# Side-chain chemistry of a minibinder against an ApaG domain

This site on an ApaG domain-containing protein from Pentapetalae poses a mixed chemical problem. Its strands and loops expose greasy side chains beside charges and backbone polar groups, so a binder has to cover the former without leaving the latter short of partners. All structures and binding effects here are a prediction model's presumably sensible guesses, not measurements.

Target sequence: MRSISQFPEESPLCSTAITNGVRASSVFVPEFANLNHTTQKYFFSYSIRMSLVPEGCSINGMTFDSCQLLSRHWVIRANDVVVGDVNAEAVIGKFPLLRPGEKEFVYESCTPLSSSGSIEGSFVFVPGRLADPKGSPFRVLAAQFPLQLPDYIF

Starting binder, 68 residues with two helices and a short tail: SAIELNEELMPGLREYRRKLRRKYRRRRRGDDDDDDDEDKDIRELIKKIRKLIKELFKASRRTGENIF

Backbone model:
């Protein structure tokens, strides 16, 4: 399914990594706001796309033909206030193995949020496979992307 | 588990958005075909998705399992 928003995704934040491409997009879904009786919260869905650039992995002069996700660091803000700071292995229970030129890995998730805000963070990858590492782990930044309420509601 | 609920939720959200897009396109063209049935399908899908979202966040809080 393609992501559909009342506001085109012309500004989904793209993040670039020296050796890995990470792209993110998000959607506000008004029909699912305020489902939690303890606080008033909006509902956002988002997708993260990961791929290895065609040049392959090249870190500090070392090259490798694959890398595998180990962990993530995810910072979620409501406006400018950090409301989530997650350090965890995997993404949704998966440890994707990326190879140059292969189809991107995509996962989708969601978060409640009391306001517009953002997500940013990083991913730790291992060159090669987790079971057979070909080098030291390295970190790829995921550039901040917005969780934005539509302006016309104001 | 929160992960399993997230896996069930995402196809539902995609289907919901697909149905809305079709409904919007039909109304722009002036098609009046099956609007009442389409509206019922959309309302039932919203109810299902709302339930899944509630279960997902309850499971996430209860277990500490992180889906983000």
């Amino acid at each position: 399914m393609r992501s559909i928003s009342q506001f085109p995704e012309e500004s989904p934040l793209c993040s670039t990594a020296i050796t890995n491409g990470v792209r993110a997009s998000s959607v506000f879904v008004p029909e699912f706001a305020n489902l939690n009786h303890t606080t008033q919260k909006y509902f956002f869905s988002y997708s993260i796309r990961m791929s290895l650039v065609p040049e392959g992995c090249s870190i500090n002069g070392m090259t490798f033909d694959s890398c595998q996700l180990l962990s993530r660091h995810w910072v979620i803000r409501a406006n400018d206030v950090v409301v989530g700071d997650v350090n965890a292995e995997a993404v949704i229970g998966k440890f994707p193995l990326l190879r140059p030129g292969e189809k991107e890995f995509v996962y989708e998730s969601c978060t409640p949020l009391s306001s517009s805000g953002s997500i940013e963070g990083s991913f730790v990858f291992v060159p090669g496979r987790l079971a057979d590492p070909k080098g030291s782990p390295f970190r790829v930044l995921a550039a901040q992307f917005p969780l934005q309420l539509p302006d016309y509601i104001f | 588990s929160a992960i399993e609920l997230n896996e069930e939720l995402m196809p539902g959200l995609r289907e919901y958005r697909r149905k809305l897009r079709r409904k919007y396109r039909r109304r722009r063209r002036g098609d009046d075909d099956d609007d009442d049935d389409e509206d019922k399908d959309i309302r039932e899908l919203i109810k299902k998705i709302r339930k899944l979202i509630k279960e997902l966040f309850k499971a996430s809080r209860r277990t500490g399992e992180n889906i983000f």

Each candidate is made from and compared with the template, the best design so far. Its substitutions carry forward only if it becomes the template.

## 1. L13D and F57I

L13D with F57I gives a far poorer predicted binder, which cannot be placed reliably on the target. In the template, binder Leu13 lies against target Phe32 and Phe43, while binder Phe57 covers target Phe43 and Cys110 through Pro112. Burying a carboxylate and removing a ring could both be costly.

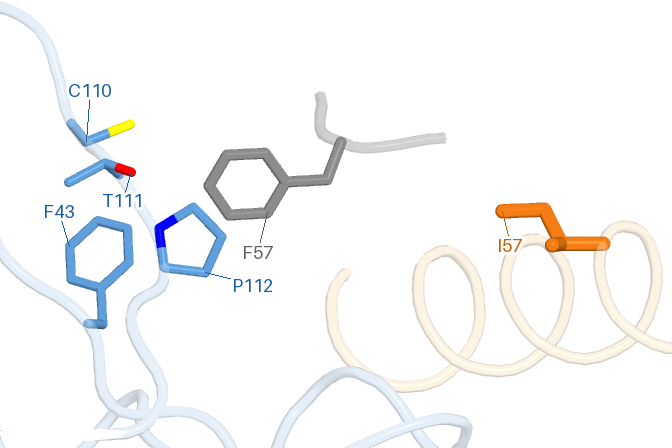
F57I overlaid on the template's pose, with the old side chain gray, the new one orange, and target Phe43, Cys110, Thr111 and Pro112 blue. In every panel, a dashed line is a polar contact in that particular model; a bond that most other predictions lack is treated as absent in the text.

## 2. L56A and F57Y

The candidate carrying L56A and F57Y is a poorer predicted binder. Binder Ala56 loses only a glancing contact with target Cys110. Binder Tyr57 keeps target Pro112 but leaves Phe43, Cys110 and Thr111 for Leu35 and Asn36, perhaps because its hydroxyl prefers more polar surroundings.

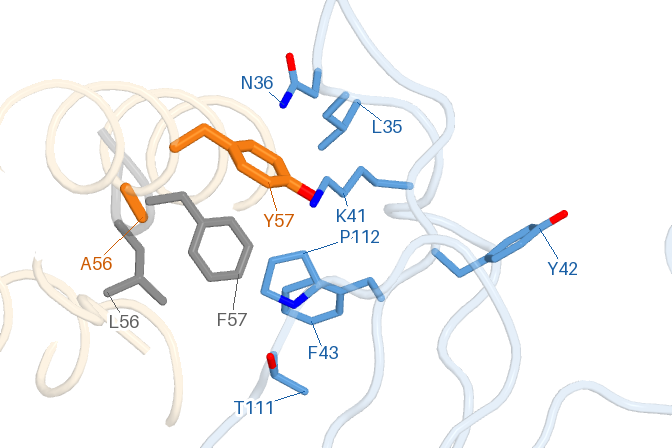
F57Y and L56A with target Leu35, Asn36, Phe43 and Pro112.

## 3. N6H and R17F

N6H and R17F make a better predicted binder, which becomes the template. Binder His6 trades a hydrogen bond to the target's Glu108 backbone for one to Ser109, and rests against Ile92. Binder Phe17 extends arginine's contact with target Val27 to Val29 and Ser45. A neutral ring plausibly suits these valines, though either substitution could supply the gain.

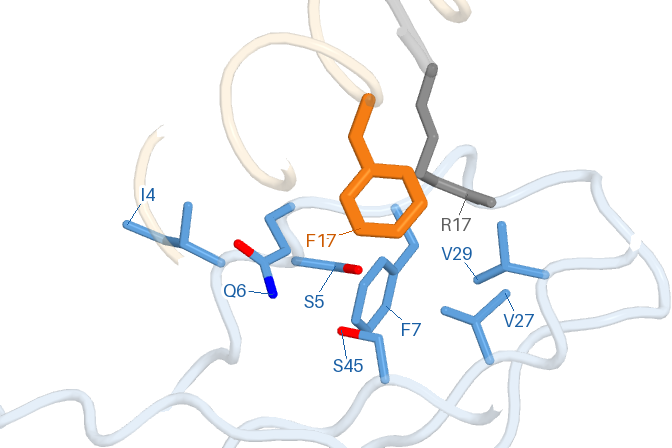
R17F with target Val27, Val29 and Ser45.

## 4. Y16W and R21L

With Y16W and R21L, the design is a much poorer predicted binder. Binder Trp16 reaches target Val29 but loses tyrosine's hydrogen bond to Glu31, and binder Leu21 settles against target Pro8. Elsewhere, binder Phe57 leaves target Phe43. These modest shifts do not explain so large a drop.

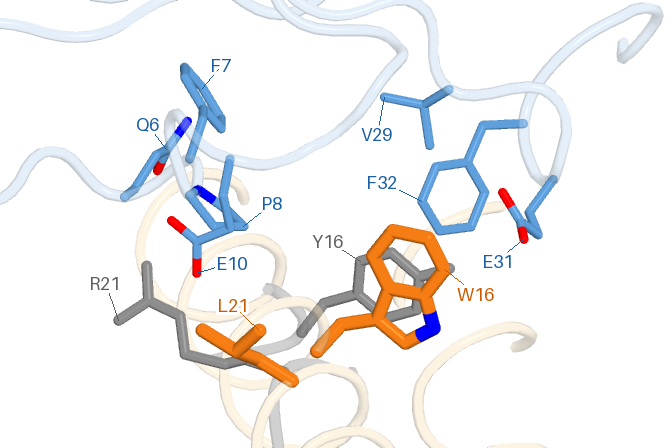
Y16W and R21L with target Pro8, Val29, Glu31 and Phe32.

## 5. I46V and F68Q

I46V plus F68Q yields a comparable predicted binder, so the template stays. Binder Val46, though smaller, still meets target Phe32. In the tail, binder Gln68 hydrogen-bonds to target Thr111 and adds backbone bonds to Arg72 and Trp74, but loses Pro112. Polar gains may offset lost packing.

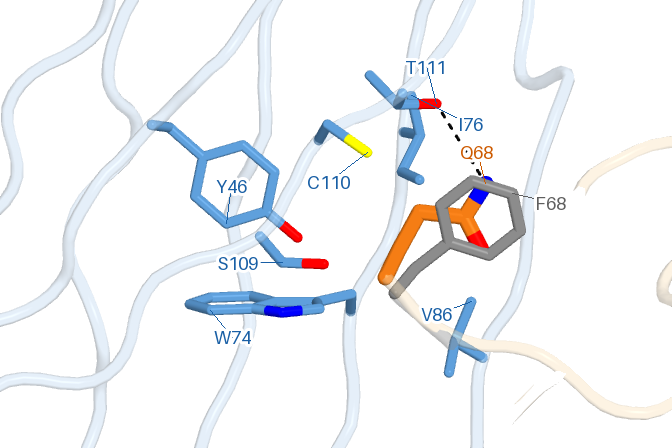
F68Q with target Tyr46, Trp74, Ile76 and Thr111.

## 6. M10E and F68Y

Combining M10E and F68Y produces a poorer predicted binder. Binder Met10 lies along target Glu108, Ser109 and Cys110. Glutamate keeps only Glu108, bonding to its backbone but bringing like charges together, which is probably unfavorable. Binder Tyr68 exchanges target Pro112 for Val86.

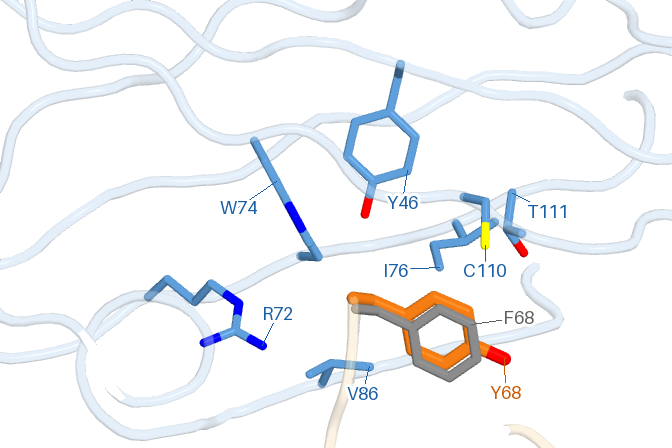
F68Y with target Trp74, Ile76, Val86 and Thr111.

## 7. M10E and Y16A

Paired with Y16A, M10E gives a far poorer predicted binder. Binder Glu10 finds a salt bridge to target Lys94 yet remains beside the negative Glu108. Binder Ala16 loses target Glu31 and only grazes Phe32, and uncovering that loop may add to the cost.

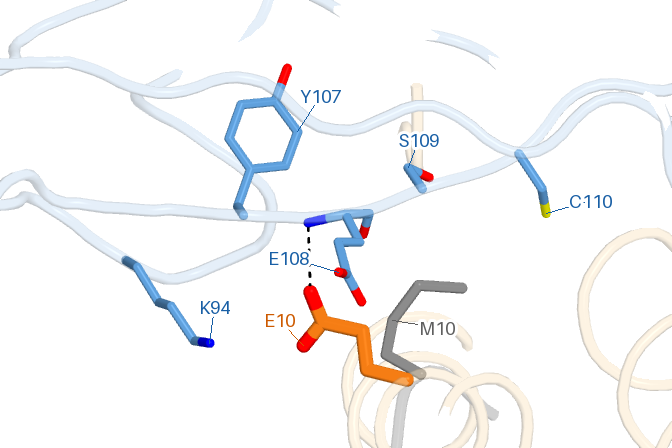
M10E with target Lys94, Glu108 and Ser109.

## 8. H6N, Y16F, I49V and I67V

The set H6N, Y16F, I49V and I67V makes a much poorer predicted binder. Binder Asn6 returns to the target's Glu108 backbone, giving up Ile92 and Ser109. Binder Phe16 lacks the hydroxyl that bonds to target Glu31, while binder Val49 and Val67 keep target Phe32 and Ser109, respectively. No single substitution can be blamed.

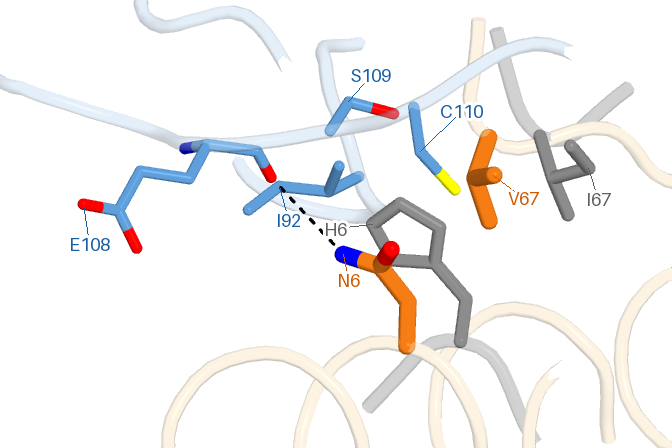
H6N and I67V with target Ile92, Glu108 and Ser109.

## 9. R14Y, F17Y, R21F and K54V

Together, R14Y, F17Y, R21F and K54V yield a far poorer predicted binder. Binder Tyr14 loses the salt bridge to target Glu108, and binder Tyr17 leaves target Val27 and Ser45 for Phe7. Binder Val54 scarcely reaches target Leu35. Closer packing of binder Phe21 against target Pro8 apparently cannot compensate.

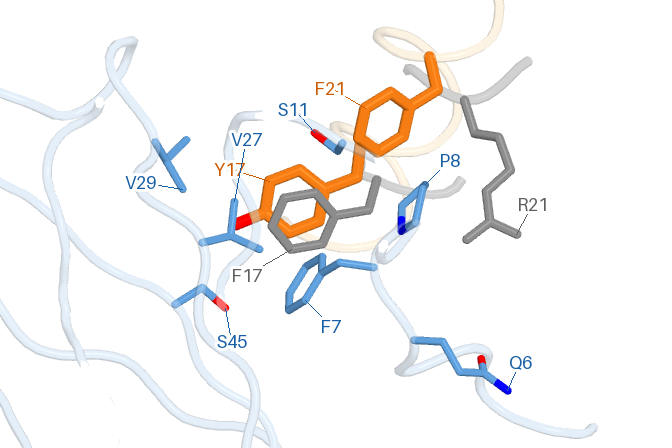
F17Y and R21F with target Phe7, Pro8, Val27 and Val29.

## 10. F17M and F68Y

After F17M and F68Y, the design is a poorer predicted binder. Binder Met17 holds target Val27 but not Val29 or Ser45, suggesting that a flexible chain covers this patch less well than phenylalanine. Binder Tyr68 again swaps target Pro112 for Val86 and may share the cost.

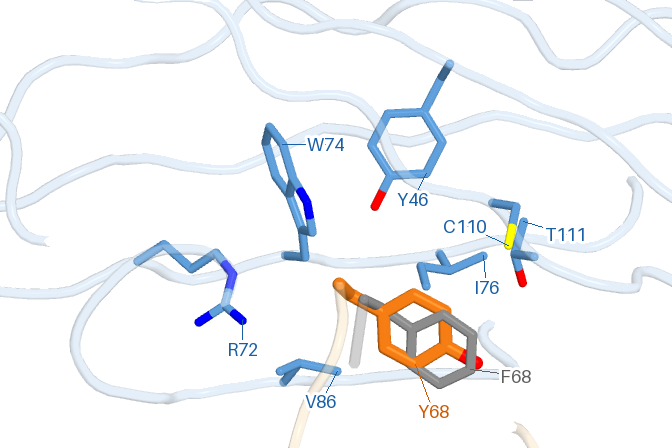
F68Y with target Arg72, Trp74, Ile76 and Val86.

## 11. L13Q, R21F, F57Y and N66K

L13Q, R21F, F57Y and N66K result in a far poorer predicted binder. Its placement is uncertain, so only the template offers clues. Binder Gln13 would press an amide against target Phe32 and Phe43, and binder Lys66 would replace a hydrogen-bond partner of target Arg72 with a like charge.

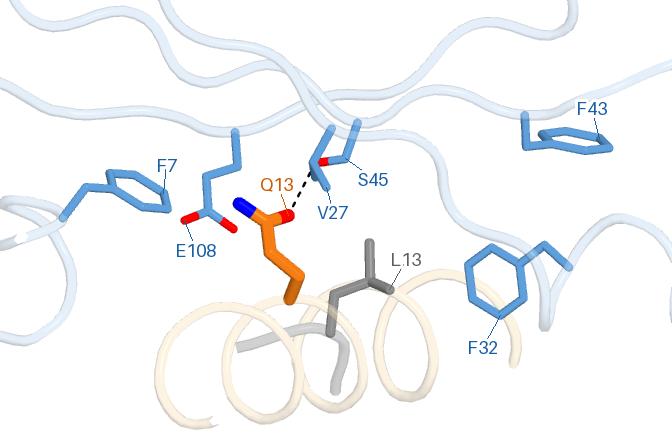
L13Q with target Val27, Phe32 and Phe43.

## 12. I3L, M10Y, Y16H and F57W

The candidate with I3L, M10Y, Y16H and F57W is a much poorer predicted binder, with no dependable bound arrangement. Binder Tyr10 and Trp57 might crowd the target stretch from Glu108 to Pro112. Binder Leu3 and His16 also alter the surfaces facing target Ile92 and Phe32, leaving the cause unresolved.

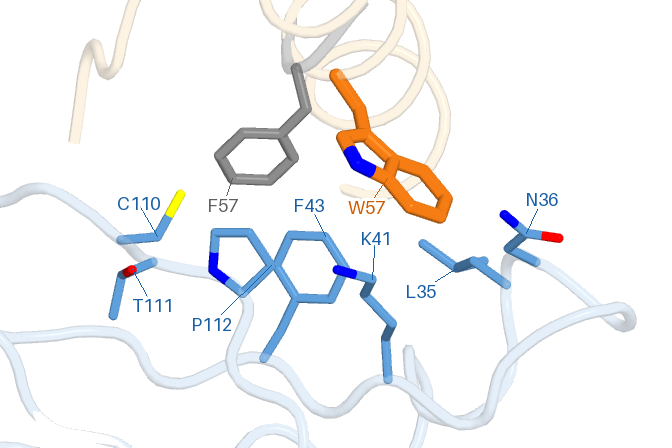
F57W with target Phe43, Thr111 and Pro112.

## 13. F17L and I53Y

F17L and I53Y make a far poorer predicted binder. Binder Leu17 slips from target Val27 and Ser45 toward Phe7. Binder Tyr53 leaves target Phe32 and reaches Asn36, Cys110 and Pro112. Its bulk may displace neighboring binder Phe57, which loses target Phe43 and Thr111.

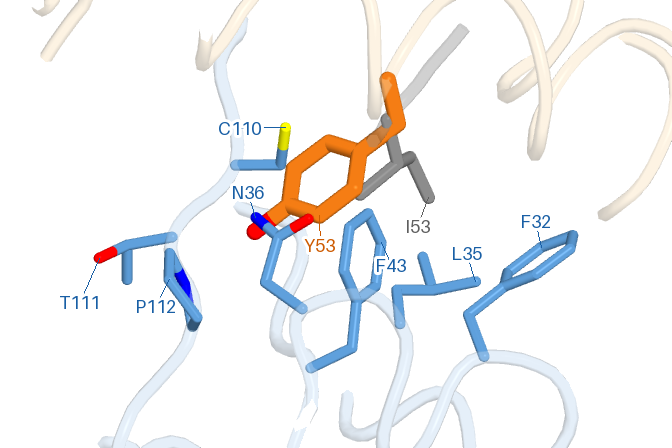
I53Y with target Phe32, Leu35, Phe43 and Pro112.

## 14. F17R and R50K

Introducing F17R and R50K gives a poorer predicted binder. Binder Arg17 only brushes target Val27 and Ser45. Binder Lys50 still lies against target Phe32 and Leu35 but loses the hydrogen bond to the Glu31 backbone, possibly for lack of arginine's reach.

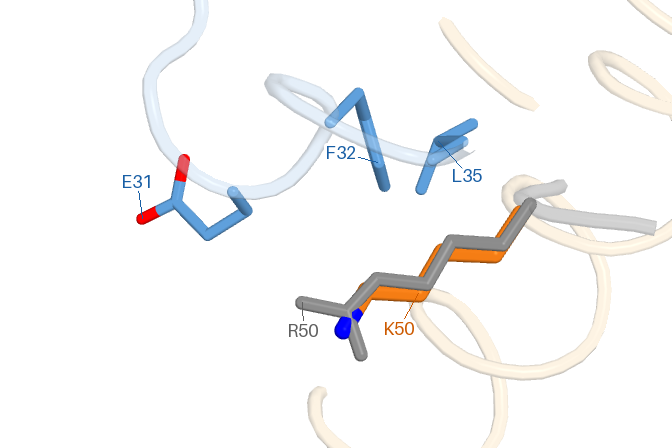
R50K with target Glu31, Phe32 and Leu35.

## 15. R28A and I46V

With R28A and I46V, the candidate is about as good a predicted binder as the template, which stays. Binder position 28 has no lasting target contact in either form, and binder Val46 preserves the contact with target Phe32.

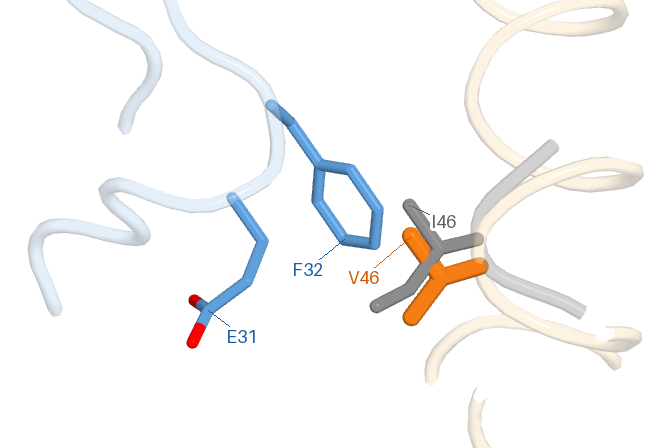
I46V with target Glu31 and Phe32.

## 16. Y16F, I46V, I67V and F68Q

Y16F, I46V, I67V and F68Q give a better predicted binder, and all carry forward. Binder Phe16 and Val46 both lie against target Glu31 and Phe32, although tyrosine's hydrogen bond is gone. Binder Val67 keeps its backbone bond to target Ser109, and binder Gln68 adds bonds to target Arg72, Trp74 and Thr111. Elsewhere, binder Arg21 and Tyr24 gain target Ile4.

Each substitution also appears in a candidate that fails to improve, so the benefit seems to depend on the combination. In hindsight, H6N or I49V is the likelier liability in candidate 8.

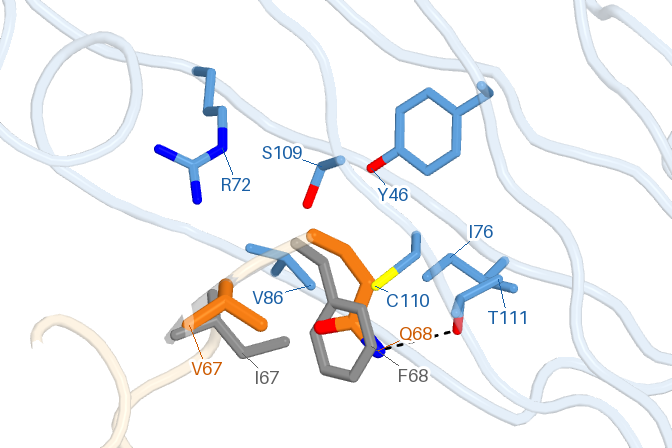
F68Q and I67V with target Tyr46, Arg72, Ser109 and Thr111.

## 17. V46L, I53F, K54R and F57N

V46L, I53F, K54R and F57N leave a far poorer predicted binder that finds no convincing position on the target. All sit on the binder's second helix, which in the template covers target Phe32, Leu35, Phe43 and Pro112. Added bulk at binder position 53 and a small amide at 57 plausibly spoil this nonpolar fit.

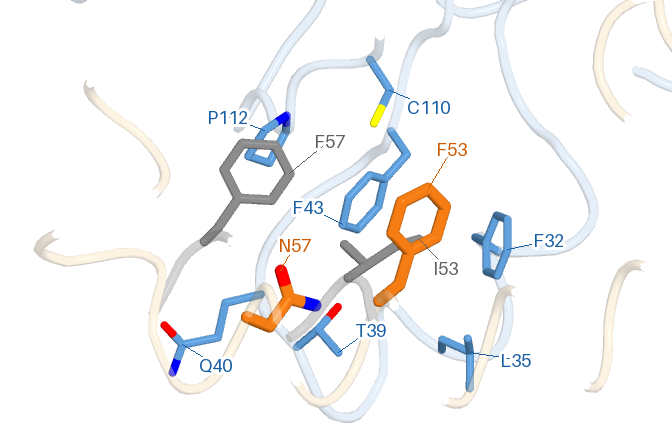
I53F and F57N with target Phe32, Leu35, Phe43 and Pro112.

## The final design

Candidate 16 is the best overall, a far better predicted binder than the start, with a confidently modelled interface. It carries N6H, Y16F, R17F, I46V, I67V and F68Q.

Final sequence: SAIELHEELMPGLREFFRKLRRKYRRRRRGDDDDDDDEDKDIRELVKKIRKLIKELFKASRRTGENVQ

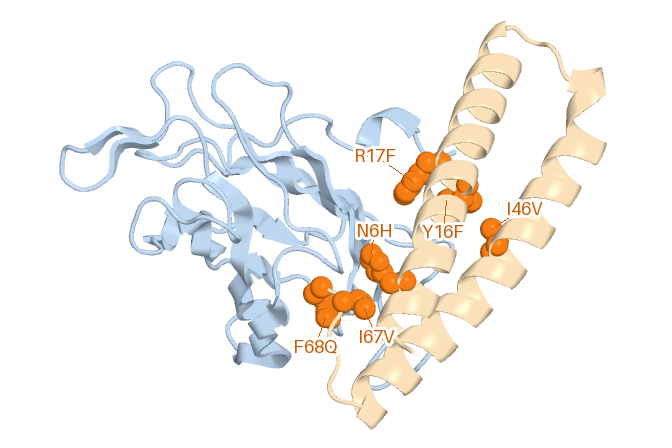
The final complex, with the target pale blue, the binder pale orange and side chains that differ from the start as orange spheres.

## What this target wants from a binder

The predictions favor a closely fitted nonpolar core. Binder Leu13 and Ile53 cover target Phe32 and Phe43, with binder Phe16, Ile49 and either valine or isoleucine at 46 also surrounding target Phe32. Phenylalanine is preferred at binder position 17, over target Val27 and Val29, and at 57, beside target Pro112.

Around this core, they favor binder His6 bonding to target Ser109, neutral Met10 and positive Arg14 beside target Glu108, and binder Arg50 bonding to the target's loop backbone. The tail attaches largely through backbone hydrogen bonds, with binder Gln68 adding a side-chain bond to target Thr111.

Because the substitutions come in groups, the warnings are inferences. The predictions disfavor polar residues at binder position 13, an acid at 10, alanine or tryptophan at 16, aromatic bulk at 53, and the replacements tried for binder Phe17 and Phe57.